# Editing a minibinder against a Corynebacterium ATP-binding protein

Target, an ATP-binding protein from Corynebacterium: MQIKIGFKHNSRELSIQTEKGQDEVVNQLQQFLGSQDDTIVVEGSKGARYLLVRDEVAYVEFGAENKHSVGFI

Starting binder: EQLVRFADGSEATYRVERRLAPNLWRVRIDDGSLILIALEEREQWVSISGRKLRLVVDSNGNLRIFNASDAEYARWLAAQ

Co-folded model of the target and the binder:
């Protein structure tokens, strides 16, 4: 699953690949952004780790799990 | 739910699912994507995946979403 993170003072977007399920990562970042914690470490694929500073995050986008799926269901 | 039209002719529908905190919003896009948005101010523009949006918290506490260059935002402001 891909996570895109935007920052308040930088137009660059950070893209993180994760092996975690969507609900797990959403809950983790939702709790963090609503908390008073200054930082969080997000674990990506292949042991990559990313330090996020709460005050710098403008948004987090979680892509649909089957974004290229044709929705004829 | 809010339909937003962009200059390239594309459209997206945004649905505010929940206000998680005074400055934190959960928004769903019609393609199934989920966005957590942290607003520091009552009004802010952002660029998300190449789309420029203006986000506004109205007097009722509802999040309004506009194309950042949209004349509809100007009309909405005039009607406040």
């Amino acid at each position: 699953m891909q996570i895109k993170i935007g920052f308040k003072h930088n137009s660059r977007e950070l893209s993180i690949q994760t092996e975690k399920g969507q609900d797990e990562v959403v809950n983790q970042l939702q709790q963090f952004l609503g908390s008073q914690d200054d930082t969080i470490v997000v674990e990506g694929s292949k042991g990559a780790r990313y330090l996020l500073v709460r005050d710098e995050v403008a948004y987090v986008e979680f892509g649909a799990e089957n974004k290229h799926s044709v929705g004829f269901i | 739910e809010q339909l937003v039209r962009f200059a390239d002719g594309s459209e997206a529908t945004y649905r505010v699912e929940r206000r998680l905190a005074p400055n934190l919003w959960r928004v769903r896009i019609d393609d199934g994507s989920l966005i957590l948005i942290a607003l520091e101010e009552r009004e802010q523009w952002v660029s998300i995946s190449g789309r420029k949006l203006r986000l506004v918290v109205d007097s009722n506490g509802n999040l309004r979403i506009f194309n950042a260059s949209d004349a509809e935002y100007a009309r909405w402001l005039a009607a406040q």

All structures and changes in binding described here were predicted, not measured.

## The edge strand and its surroundings

The first variant combined L24Y, L34M and I35L, and predicted binding was essentially unchanged. Binder Tyr24 added contacts with target Gln30 and Gly34, while Met34 and Leu35 kept their predecessors' partners. The starting design remained the parent, the design on which further edits were made.

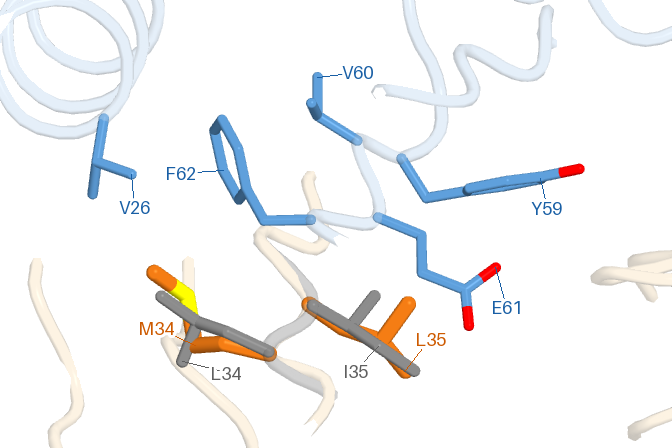
L34M and I35L near target Val26, Glu61 and Phe62, with old side chains gray, new ones orange and target residues blue. Here and below, any dashes link polar atoms that lie close in one sampled model; the text counts only contacts that most of the models share.

Y14F with E40D was neutral in silico. Binder position 14 had no lasting target contact, and the shorter Asp40 preserved the salt bridge to target Lys8.

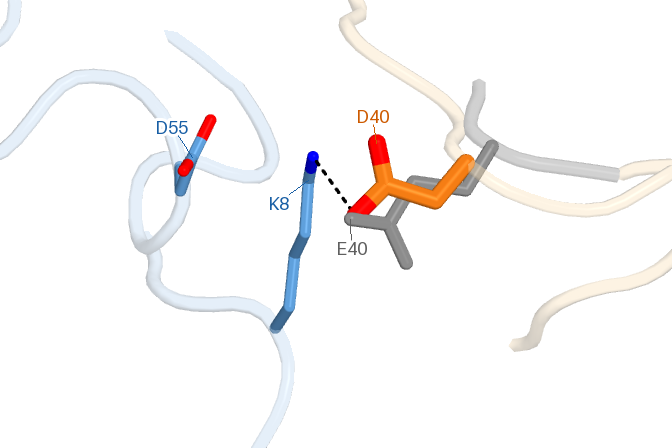
E40D beside target Lys8 and Asp55.

L20Q, I35R and L36K were predicted to impair binding severely. All three positions lost their contacts, and the binder sat differently. Its Leu36 had nestled among target Leu29, Gln30, Leu33 and Phe62 while pairing backbones with Val60. That largely hydrophobic pocket probably could not accommodate a charge.

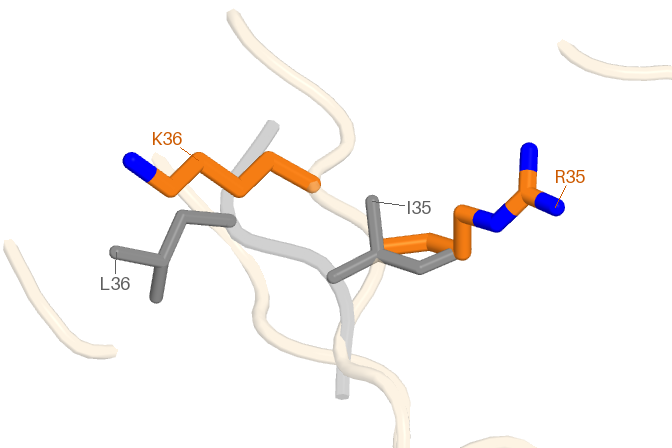
L36K and I35R, with the old binder laid onto the new pose.

With R26H, S33Y and L36V, the modelled interaction got much weaker. Binder His26 still hydrogen-bonded to target Gln30, and Tyr33 leaned on target Gly63 and Ala64. Val36 kept its backbone bond, but its side chain reached only target Phe62, suggesting an underfilled pocket.

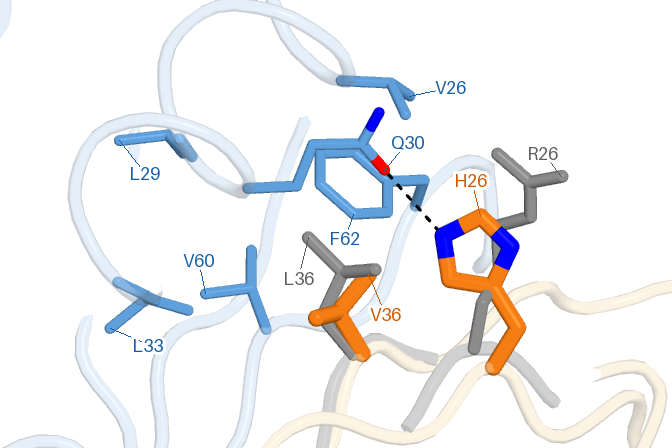
L36V and R26H near target Leu29, Gln30, Leu33 and Phe62.

L34E plus S59E made no appreciable difference to predicted binding. Binder Glu34 lost target Val26 but retained both its backbone bond and side-chain contact with Phe62, so the backbone may matter most here. Binder position 59 stayed out of contact.

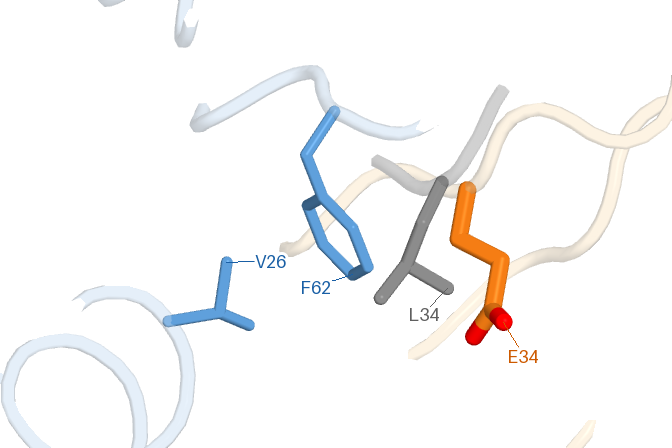
L34E beside target Val26 and Phe62.

## Around target Tyr59 and Glu61

S49G, V57R and W76Y outperformed the parent in silico and were carried forward. Binder Gly49 gave up serine's hydrogen bond to target Glu61, and neither other position held a stable target contact. The contacts do not explain the gain.

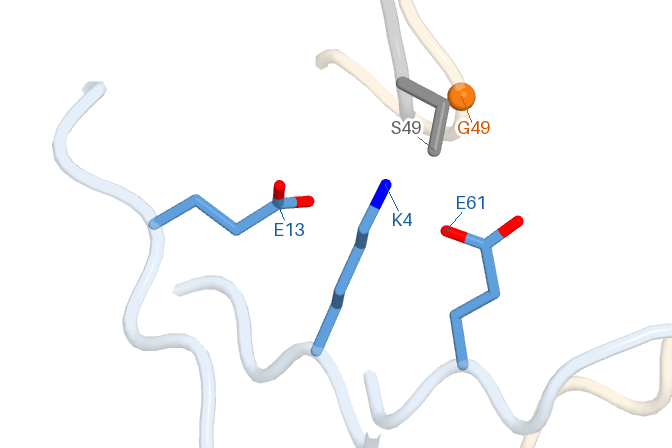
S49G near target Lys4, Glu13 and Glu61.

For D31G, S47D and G49S, the predicted effect was negative. The binder's restored Ser49 hydrogen-bonded to target Lys4, Glu13 and Glu61, Asp47 kept the backbone bond to target Tyr59, and position 31 remained off the interface. Extra hydrogen bonds did not guarantee a better prediction.

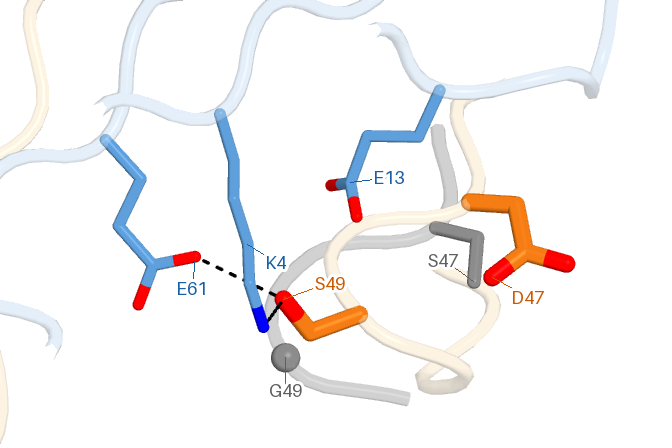
G49S and S47D with target Lys4, Glu13 and Glu61.

The variant with Y14F and S47N was predicted to bind more weakly. Binder Asn47 preserved the backbone bond to target Tyr59 and Phe14 found no partner, leaving no evident cause.

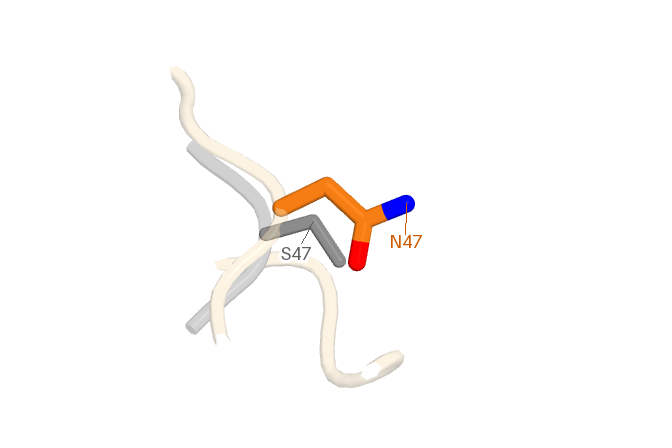
The binder's S47N edit in close-up.

## The pocket and the flanking loops

L36F with V46P underperformed by a wide margin in silico. Binder Phe36 exchanged target Leu29 for side-chain contacts with Val26 and Val60, Pro46 lost valine's contact with target Tyr59, and the pose shifted. Either the bulky ring or proline, which lacks the backbone NH used in strand pairing, could have been responsible.

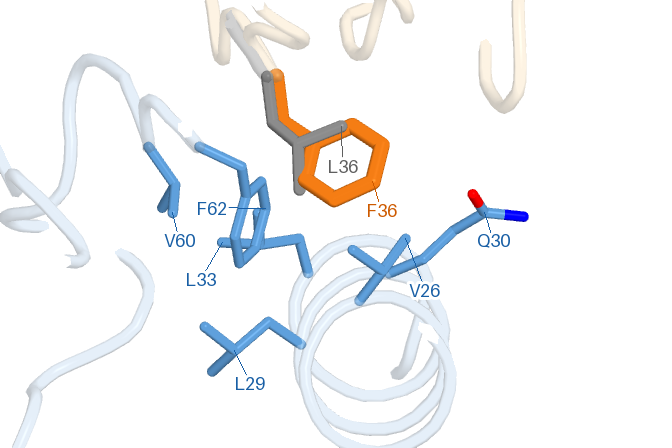
L36F among target Val26, Leu29, Leu33, Val60 and Phe62.

L34M, L36R and I37L had a strongly negative predicted effect. The binder could not be placed reliably, so there were no new contacts to interpret. Since Met34 had been tolerated earlier, a charge at position 36 was again the likeliest cause.

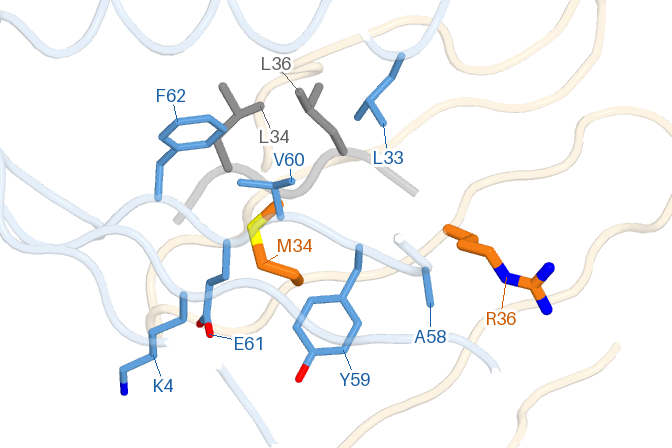
L36R and L34M laid onto the parent's pose, near target Leu33, Val60 and Phe62.

Y14F, E40D and S47N together were predicted to improve binding, and this variant became the parent. Binder Asp40 kept the salt bridge to target Lys8 and Asn47 the bond to target Tyr59. Elsewhere, the binder's helix gained contacts: Tyr73 with target Ser11, and Tyr76 with target His9. Only E40D separated this variant from the unfavorable Y14F and S47N pair, yet it had been neutral alongside Y14F in the starting design. Its benefit apparently depended on context, perhaps by letting the helix settle closer.

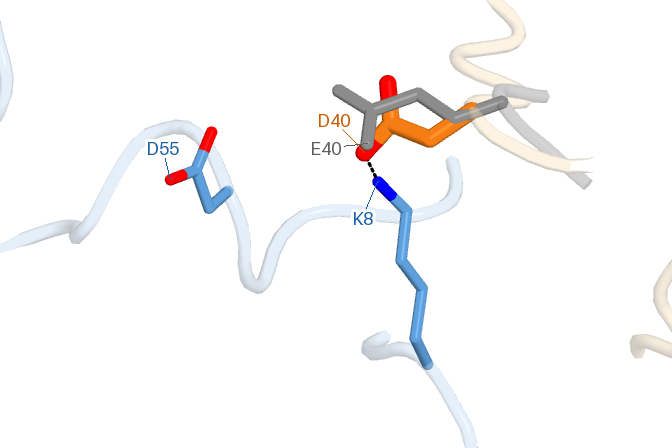
E40D with target Lys8 and Asp55.

The modelled interaction weakened with R26Q, A38T and Q44V. Binder Thr38 added packing against target Ala58, and Val44 against target Lys8 and His9. However, Gln26 lost the hydrogen bond to target Gln30, and the Lys8 salt bridge passed from binder Asp40 to Glu41. Those disruptions may have outweighed the additions.

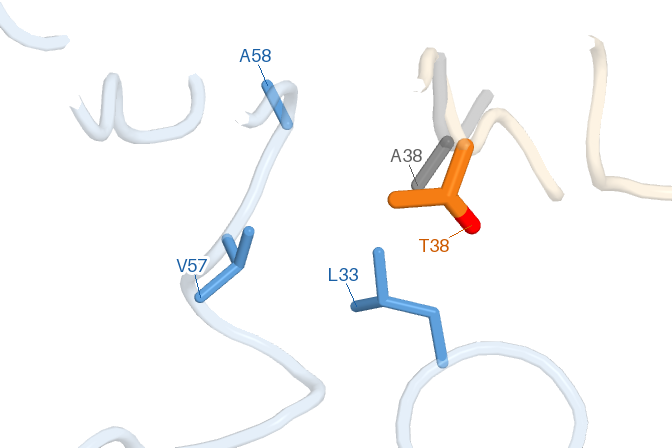
A38T near target Leu33, Val57 and Ala58.

L36F and Y73E were predicted to impair binding greatly. Binder Phe36 again missed target Leu29, Glu73 lost target Ser11, and Tyr76 let go of target His9. Both Phe36 variants fared poorly, suggesting a shape mismatch, although neither tested that edit alone.

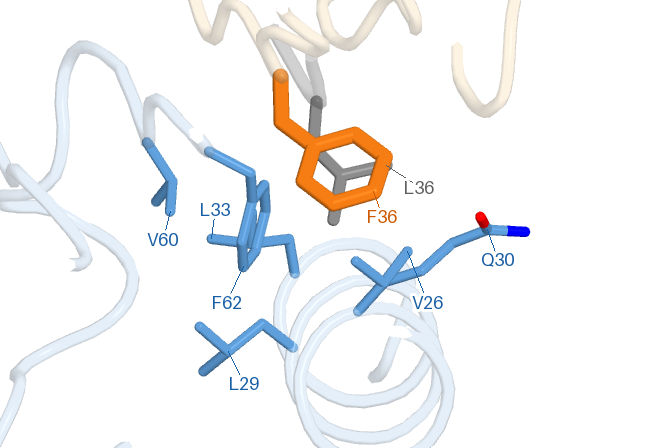
L36F surrounded by target Val26, Leu29, Gln30, Leu33 and Phe62.

## The scaffold and the interface rim

With T13V and N67P, the binder was predicted to bind more tightly, and both edits were kept. Neither position engaged the target, so the effect was presumably indirect: valine suits strands, and proline restricts the backbone. Binder Ile48 replaced Ile35 against target Glu61, and Gln80 gained a hydrogen bond to target His9 as Tyr76 lost one.

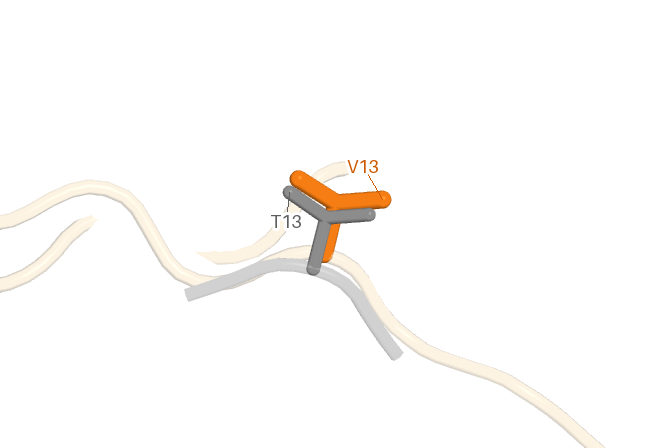
The binder's T13V edit in close-up.

L34F, D40N and E41I made the modelled interaction far weaker. Binder Phe34 kept leucine's partners, and Ile41 had none. Neutral Asn40 offered target Lys8 a hydrogen bond in place of a salt bridge, making the lost charge a plausible cause.

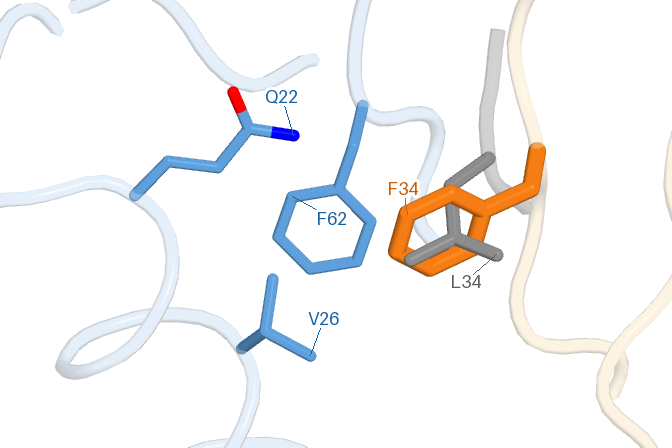
L34F near target Gln22, Val26 and Phe62.

E41Q, G49Y and Q80T substantially underperformed the parent in silico. Binder Tyr49 reached target Lys4 and Glu13, but Thr80 lost glutamine's hold on target His9, and Gln41 made no lasting contact. Bulk in the loop at 49 or the loosened C-terminus could account for this.

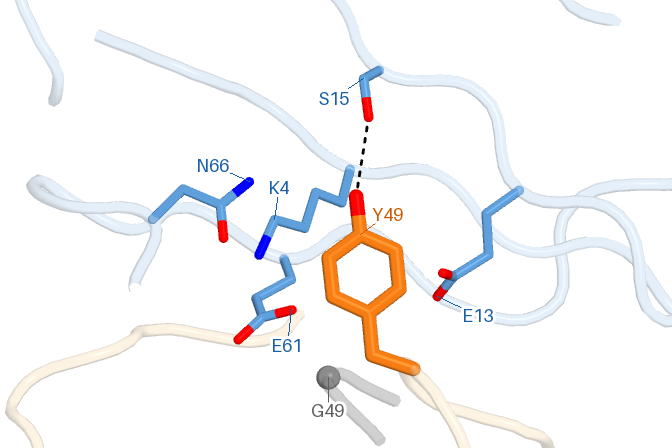
G49Y near target Lys4, Glu13 and Glu61.

For S33N, Q44P and I48S, the predicted effect was large and negative. Binder Asn33 met target Gly63, while Ser48 traded isoleucine's packing against target Tyr59 and Glu61 for a hydrogen bond to the latter. Losing that nonpolar cover may have hurt, as may placing Pro44 in a strand.

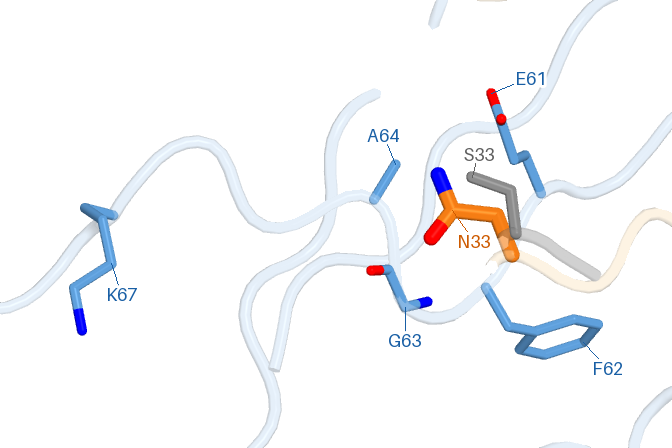
S33N beside target Phe62, Gly63 and Ala64.

The G49K, Y76L and L77K variant was predicted to bind much more weakly. Binder Lys49 formed a salt bridge with target Glu61, but Leu76 and Gln80 were out of contact with target His9, and Lys77 only grazed target Asn10 and Ser11, where leucine had rested. The new charge pair seemingly could not offset the disengaged helix.

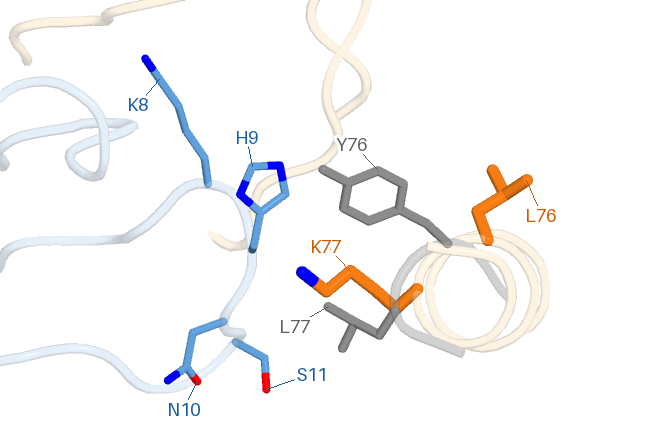
L77K and Y76L opposite target Lys8, His9, Asn10 and Ser11.

L24M, E41W and I48V were predicted to impair binding sharply. Binder Met24 kept target Leu33 and added Gly34, Val48 retained isoleucine's partners, and Trp41 found none. Binder Tyr76 lost target His9, but the contacts do not readily explain so large a drop.

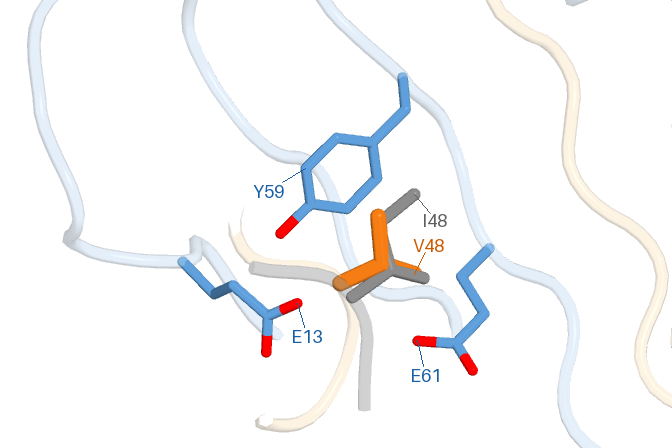
I48V near target Glu13, Tyr59 and Glu61.

## The interface as a whole

The best design came from the T13V and N67P variant, which also carried Y14F, E40D, S47N, S49G, V57R and W76Y. It was predicted to bind far more tightly than the starting binder.

Final sequence: EQLVRFADGSEAVFRVERRLAPNLWRVRIDDGSLILIALDEREQWVNIGGRKLRLVRDSNGNLRIFPASDAEYARYLAAQ

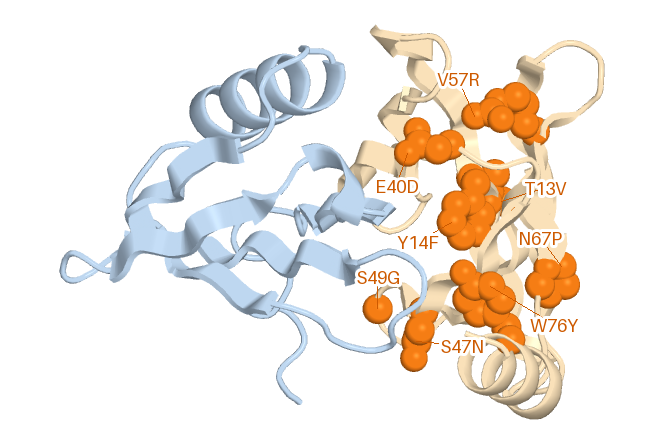
The final complex, with the target pale blue, the binder pale orange and side chains that differ from the start as orange spheres.

The predictions favor a binder strand whose positions 34, 36 and 38 pair with the backbone of target Phe62, Val60 and Ala58. Position 34 tolerated methionine or glutamate, but 36 appeared to need leucine: every variant with a smaller, aromatic or positively charged replacement fared far worse, though always alongside other edits. Nearby, binder Leu20, Leu24 and a hydrogen-bonding Arg26 covered the target helix at Gln30 and Leu33.

Around that core, the models favor an acidic residue at binder position 40 for target Lys8, hydrophobic Val46 and Ile48 against target Tyr59, and glycine at 49. They also favor keeping binder Tyr76, Leu77 and Gln80 against the target loop from His9 to Ser11. They argue against prolines at binder positions 44 and 46, and against giving up established packing for an extra hydrogen bond or salt bridge.